A tryptophan on a β-strand was the landmark of this site on the DUF427 domain-containing protein from Maritalea. It shared a largely nonpolar surface with prolines, isoleucines and a methionine, among which lay a few glutamates. The binder was a nanobody. All structures and effects on binding described here came from computation rather than measurement.

Target sequence: MINDIAPNARSVFADAIVRNPRNRDHYMHIQPVGVLVEIYVVDELIAQSEQAVWLQETGKTIYPPRIYLPKTDLRQELSVLDKKTHCPLKGDASYYSYYGKEIAWSYDIPFNFARTIKGLVSYWPERVRMEIGV

Starting nanobody, numbered sequentially along the chain: QVQLQESGGGLVQAGGSLRLSCAASGRISINYLIGWFRQAPGKEREFVAAVMWYLGNTYNADSVKGRFTISRDNAKNTVSLQMNSLKPEDTAVYYCAAGVMLRSGRFKPAYWGQGTQVTVSS

The predicted pose of the binder on its target:
Amino acid sequence: MINDIAPNARSVFADAIVRNPRNRDHYMHIQPVGVLVEIYVVDELIAQSEQAVWLQETGKTIYPPRIYLPKTDLRQELSVLDKKTHCPLKGDASYYSYYGKEIAWSYDIPFNFARTIKGLVSYWPERVRMEIGV
Amino acid sequence: QVQLQESGGGLVQAGGSLRLSCAASGRISINYLIGWFRQAPGKEREFVAAVMWYLGNTYNADSVKGRFTISRDNAKNTVSLQMNSLKPEDTAVYYCAAGVMLRSGRFKPAYWGQGTQVTVSS
């Protein structure tokens, strides 16, 4: 059953390969998760989306695959942190906390070639629980 | 809560093969890896191989690359480790584990099985 995750009928996000134009060996593959995804912090529902995507980044180092959900599917308000980081493939990242703990990031103004991730939020796997919803 | 149960261990001659299986049950997070660690007597438990439960990406330790293959069985909710070209150095208790990949890229288990003995004789 787990490998038989059916495509979500409401998913509109298509597969995409996004490549850093200045480094062809640095790219990401974005594909729908295809089911309802729920994000929890200590049993509290933070986000719920049928439009979640996997982001698999390839480069000169190991990149853990990440799940991204539309920011518009947040069920709770997150606080913006003063932290910023930069990725040569995606752009500048903003970081967010919930109840004083950093749990998430987003690329609100990604590079134009990476615009498919605009408005998406990802979560630290050690700070949240990620479930398939029913 | 995740429960893991290993099977398939045993005694095999060098050069032989074994297939380990790990049955997983409970509520498994989408971003979890399930995989194998091993511990030889007097040594620390070391990573062997893992697969992302839902996504399917696989990861192998360099010491077993080309000899061990990890796979996931959709219908049975199991993860299997096919171990070929076994050496006496592969003798260990093999543990199934489930957890997340950290920011560093390391697999950090949160749940463990009870272990299954693999013994490779010369």

At the start, the binder's CDR1 lay along a target strand: I30 formed a backbone hydrogen bond with target M130, and R27 a salt bridge with target E131. CDR2 covered the target's W54 and P65, while CDR3 reached its P64, W124 and P125. Each variant was made from, and compared with, the parent, meaning the best design so far.

The swap G105S in CDR3 left predicted affinity about the same. Glycine had grazed target P64, and serine only brushed target I62 as well, apparently too little to matter. The parent stayed.

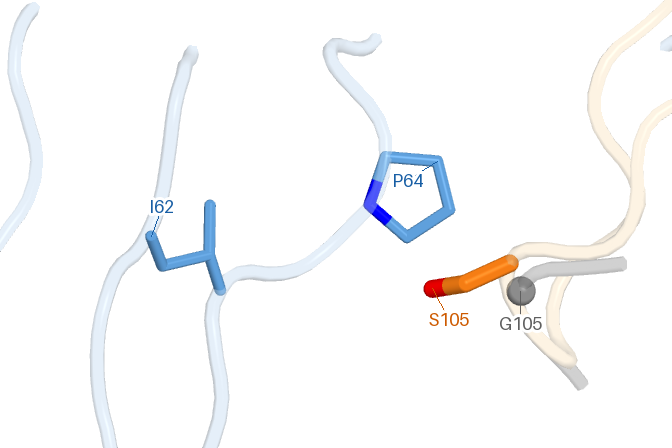
G105S beside target I62 and P64, with the old side chain in gray, the new one in orange and target residues in blue. Dashes in these pictures mark polar contacts in a single prediction; some don't hold up in repeat predictions, and the text doesn't count them.

Pairing Y59V with G105D decreased predicted affinity sharply. Valine lost the tyrosine's light touch on target P65, while aspartate settled against target Y63. Binder M101 and L102 gained backbone hydrogen bonds to target R66, but binder L55 left target Q56. Either the missing ring or a charge beside nonpolar residues may have been costly, and neither swap was kept.

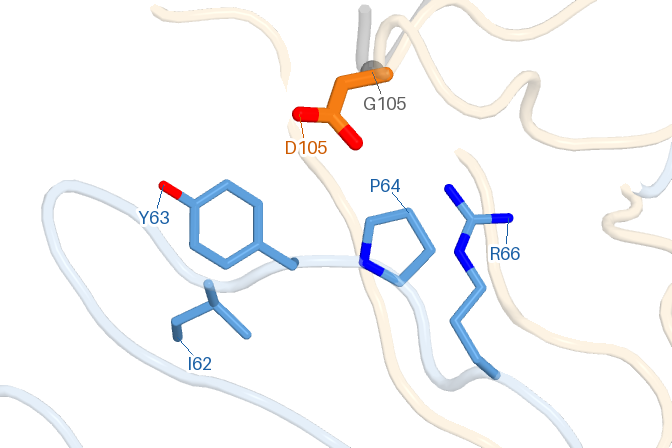
G105D with target I62, Y63, P64 and R66.

With M52Y in CDR2, predicted affinity increased, and this variant became the parent. Methionine had rested on target W54 and P65, whereas tyrosine rested on P65 alone. Aromatic rings stack well against proline, so one well-matched contact may have been worth more than two made by a flexible chain.

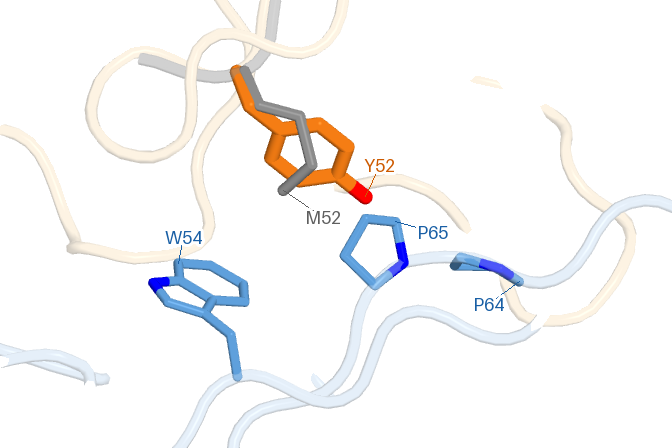
M52Y with target W54, P64 and P65.

Predicted affinity decreased with the binder swap Y54I. The tyrosine had packed against target I132, but isoleucine only skimmed that residue and target W54. The shorter, branched side chain probably could not cover the same surface, despite being hydrophobic.

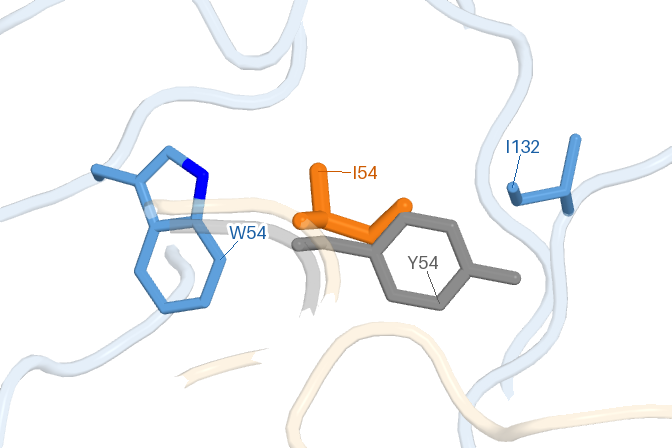
Binder Y54I near target W54 and I132.

S104G in CDR3 increased predicted affinity and was carried forward. Serine had made no stable contact, glycine just grazed target I62, and binder R103 lost a salt bridge that it made with target E126 in the parent. These contacts did not explain the gain, although glycine may have allowed a more comfortable loop shape.

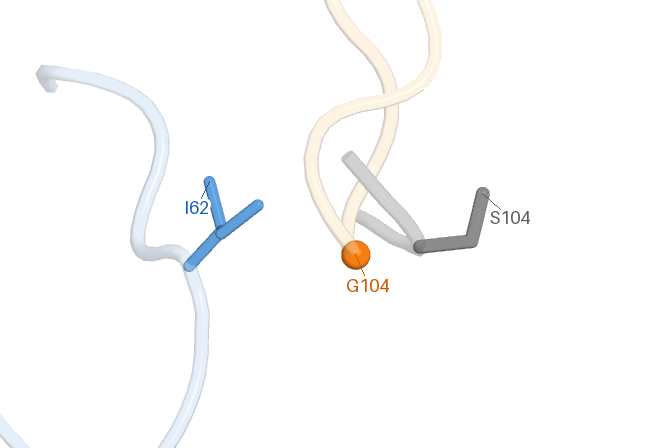
S104G near target I62.

N31V in CDR1 brought a large decrease in predicted affinity. Asparagine had lain against target M130, and with valine the nanobody could not be placed reliably on the target. A β-branched side chain may have fitted poorly here, but no trustworthy structure was available to show it.

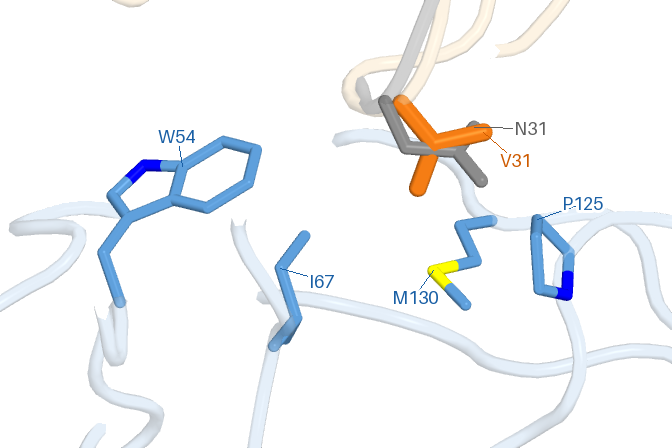
N31V laid onto the parent's pose, with target W54, I67, P125 and M130.

The CDR2 swap L55D also decreased predicted affinity greatly. Leucine had nestled against target W54, Q56 and P65, while the aspartate variant had no dependable binding position. Burying a carboxylate against tryptophan and proline would strip away its water without supplying a countercharge, a likely penalty.

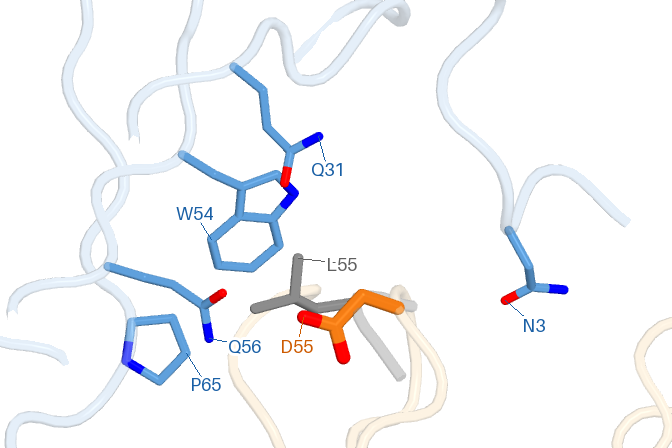
L55D with target Q31, W54, Q56 and P65.

When L55H was combined with R103L, predicted affinity decreased steeply. Histidine still met target W54 and P65 but lost Q56. Leucine at binder position 103 gave up arginine's packing against target W124 for a glancing contact with target R66. Both swaps thinned the interface, so the loss could not be assigned to one.

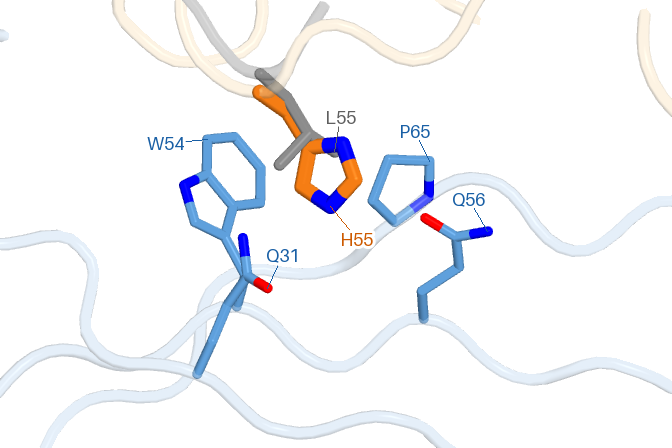
L55H with target Q31, W54, Q56 and P65.

Y52A together with N57I produced a large decrease in predicted affinity. Alanine no longer reached target P65, and isoleucine replaced a hydrogen bond to target Q56 with simple packing. Losing the ring, the polar partner or both probably outweighed a new contact between binder I30 and target W54.

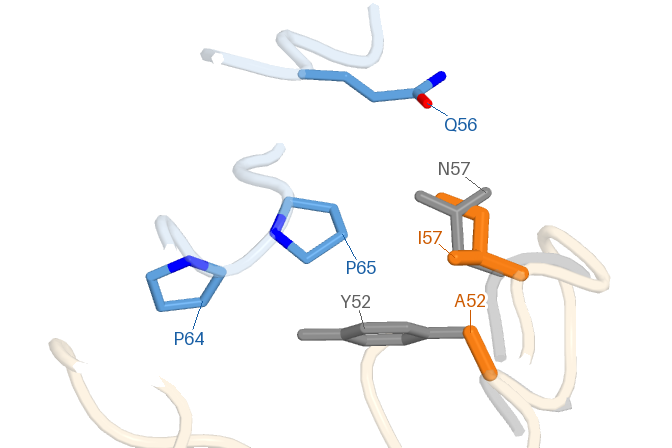
Y52A and N57I with target Q56, P64 and P65.

For L55P, predicted affinity decreased markedly. Proline retained leucine's contacts with target W54, Q56 and P65, and the binder's N31 and Y54 even gained contacts with target P125 and W54, respectively. The contacts therefore offered no explanation. Proline restricts the backbone and lacks an amide hydrogen, so it may have strained CDR2.

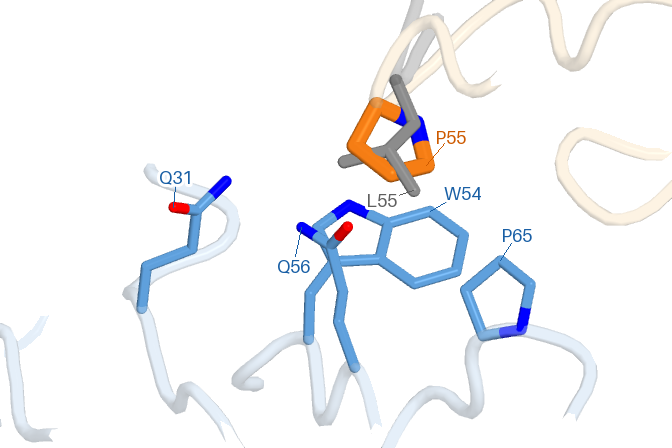
L55P with target Q31, W54, Q56 and P65.

The binder swap Y54H made little difference to predicted affinity and was not adopted. Histidine touched target I132 more lightly than tyrosine had. Isoleucine had also loosened this contact yet had fared worse than its parent, which suggested that a flat ring suited the position.

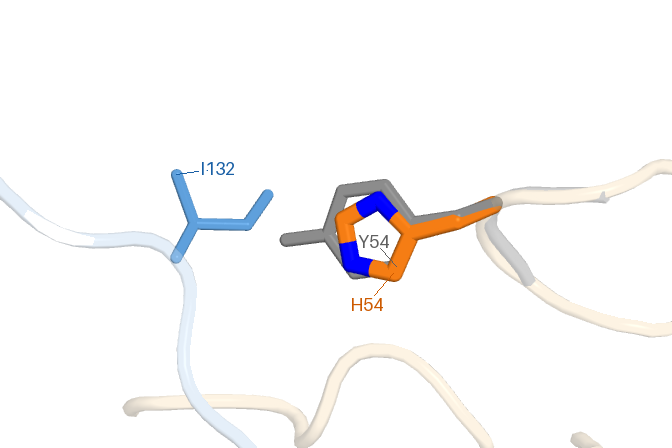
Binder Y54H beside target I132.

Y59H decreased predicted affinity. Tyrosine had only just reached target P65, and histidine made no lasting contact. Even this peripheral touch may have been useful, or the tyrosine may have supported neighbouring binder residues.

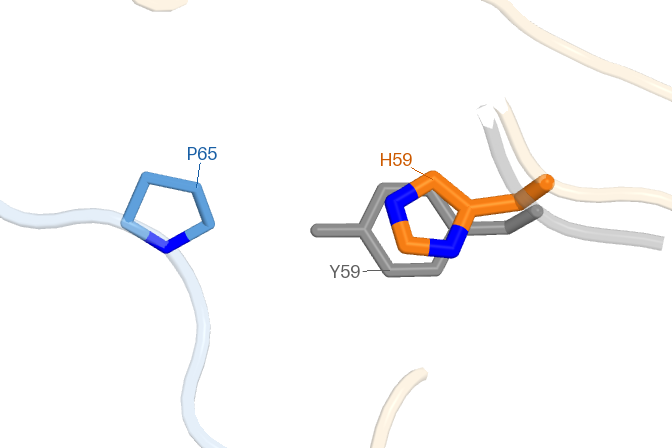
Y59H near target P65.

A large decrease in predicted affinity followed R27F in CDR1. In the parent, arginine had lightly contacted target E131 and I132; with phenylalanine, the modelled complex became uncertain. A flexible, positive side chain plausibly suited the nearby glutamate better than an uncharged ring did.

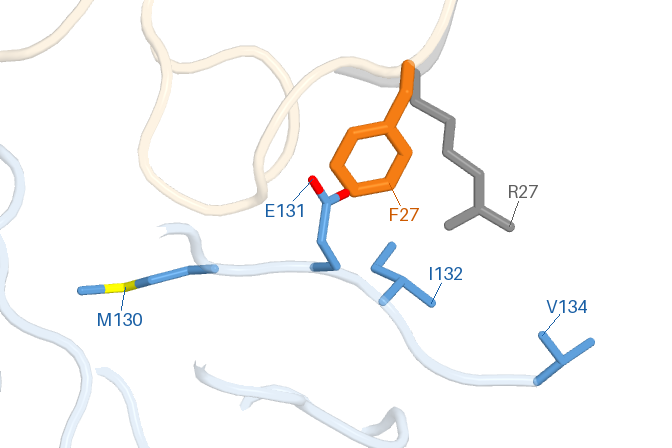
R27F laid onto the parent's pose, with target M130, E131, I132 and V134.

Combining W53Y with G105A increased predicted affinity, and both swaps passed into the parent. Neither residue at binder position 53 made steady contact with the target. Alanine packed against target I62, which glycine had only grazed, and binder S29 gained a hydrogen bond to target E131. A methyl group against isoleucine was a plausible benefit, but an indirect effect of W53Y could not be excluded.

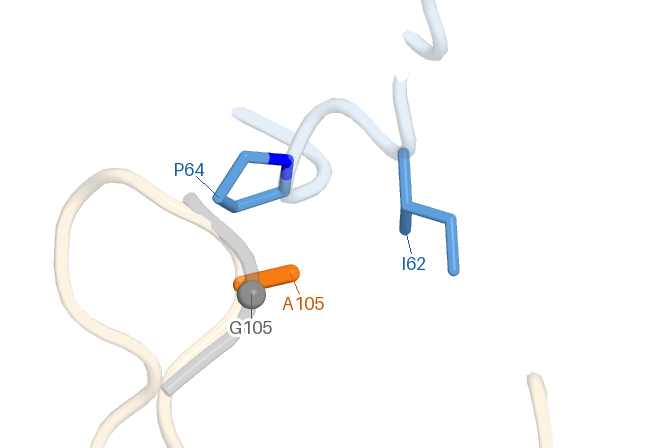
G105A with target I62 and P64.

With Y52L, predicted affinity decreased. Leucine kept the contact with target P65 and added target W54, while binder S29 lost its hydrogen bond to target E131. Like methionine earlier, leucine touched more target residues than tyrosine yet fared worse, supporting the inference that a ring suited this proline.

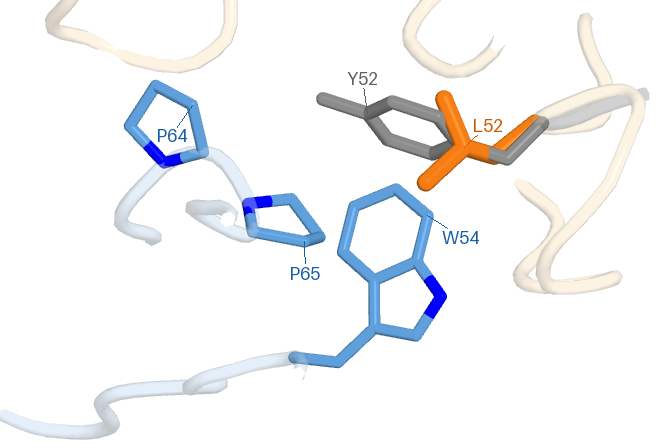
Y52L with target W54, P64 and P65.

The pair N31S and L55G decreased predicted affinity greatly. In the parent, asparagine had packed against target M130 and leucine against target W54 and P65, but the variant yielded no reliable arrangement. Shortening both side chains presumably removed support in two loops, in unknown proportions.

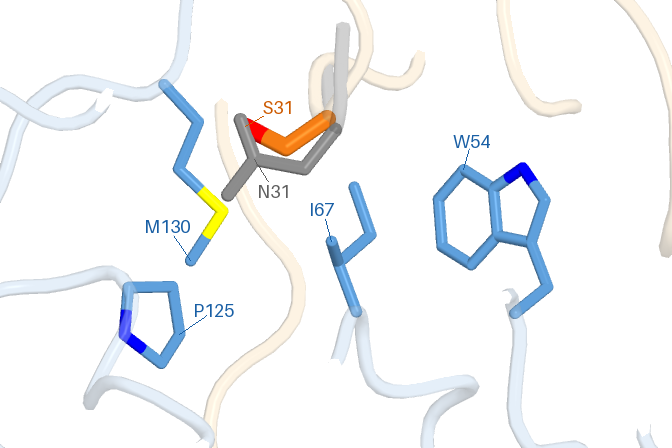
N31S laid onto the parent's pose, with target W54, I67, P125 and M130.

Predicted affinity held roughly steady with A105V, so alanine stayed. Both side chains packed against target I62, and valine's extra bulk appeared to add nothing.

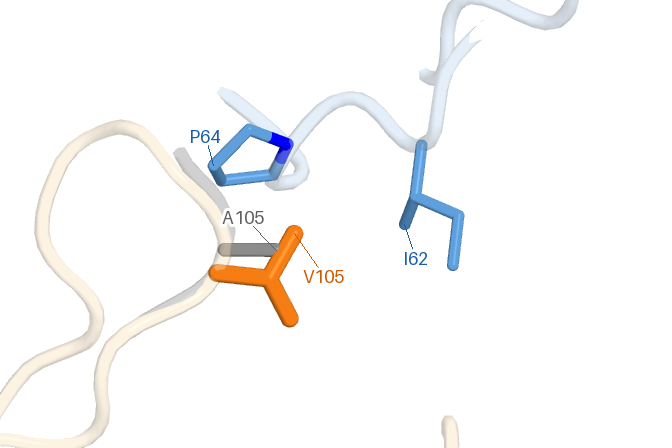
A105V with target I62 and P64.

The best design overall carried M52Y, W53Y, S104G and G105A. Its predicted affinity was greatly increased over the start, and its interface was modelled with confidence.

Final sequence: QVQLQESGGGLVQAGGSLRLSCAASGRISINYLIGWFRQAPGKEREFVAAVYYYLGNTYNADSVKGRFTISRDNAKNTVSLQMNSLKPEDTAVYYCAAGVMLRGARFKPAYWGQGTQVTVSS

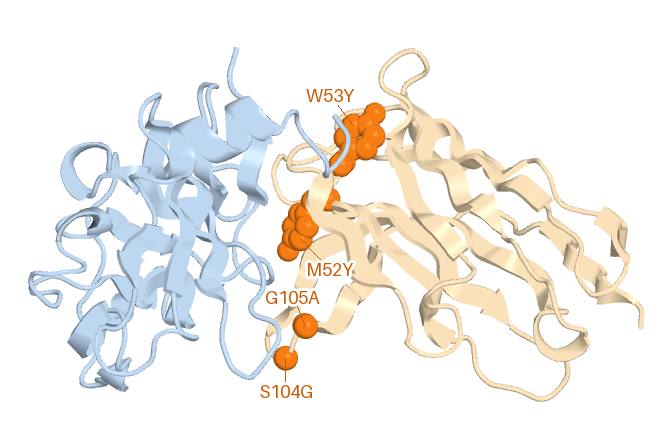
The whole final complex, with the target in pale blue, the binder in pale orange and the side chains that differ from the start as orange spheres.

The predictions favored a binder that covered this target's nonpolar surface and supplied partners for its polar residues. In CDR1, I30 paired with the backbone of target M130 and packed among target V33, I67, M130 and I132, although no swap tested it. Asparagine was preferred at binder position 31, and binder R27 and S29 offered target E131 a positive charge and a hydrogen bond.

In CDR2, the favored residues were tyrosine at 52 against target P65, a ring at 54 beside target I132, leucine at 55 against target W54 and P65, and tyrosine at 59. Binder N57, never swapped alone, supplied a hydrogen bond to target Q56. In CDR3, V100, M101 and L102 covered target P125, P64 and E126, respectively, while R103 lay against target W124 and again formed a salt bridge with E126. That loop did best with glycine at 104 and a small nonpolar residue at 105 facing target I62.

The predictions argued against aspartate or proline at binder position 55, valine at 31, phenylalanine at 27, and aliphatic replacements for the rings at 52 and 54. They favored side chains matched in shape and chemistry to their partners over those that simply touched more of the target.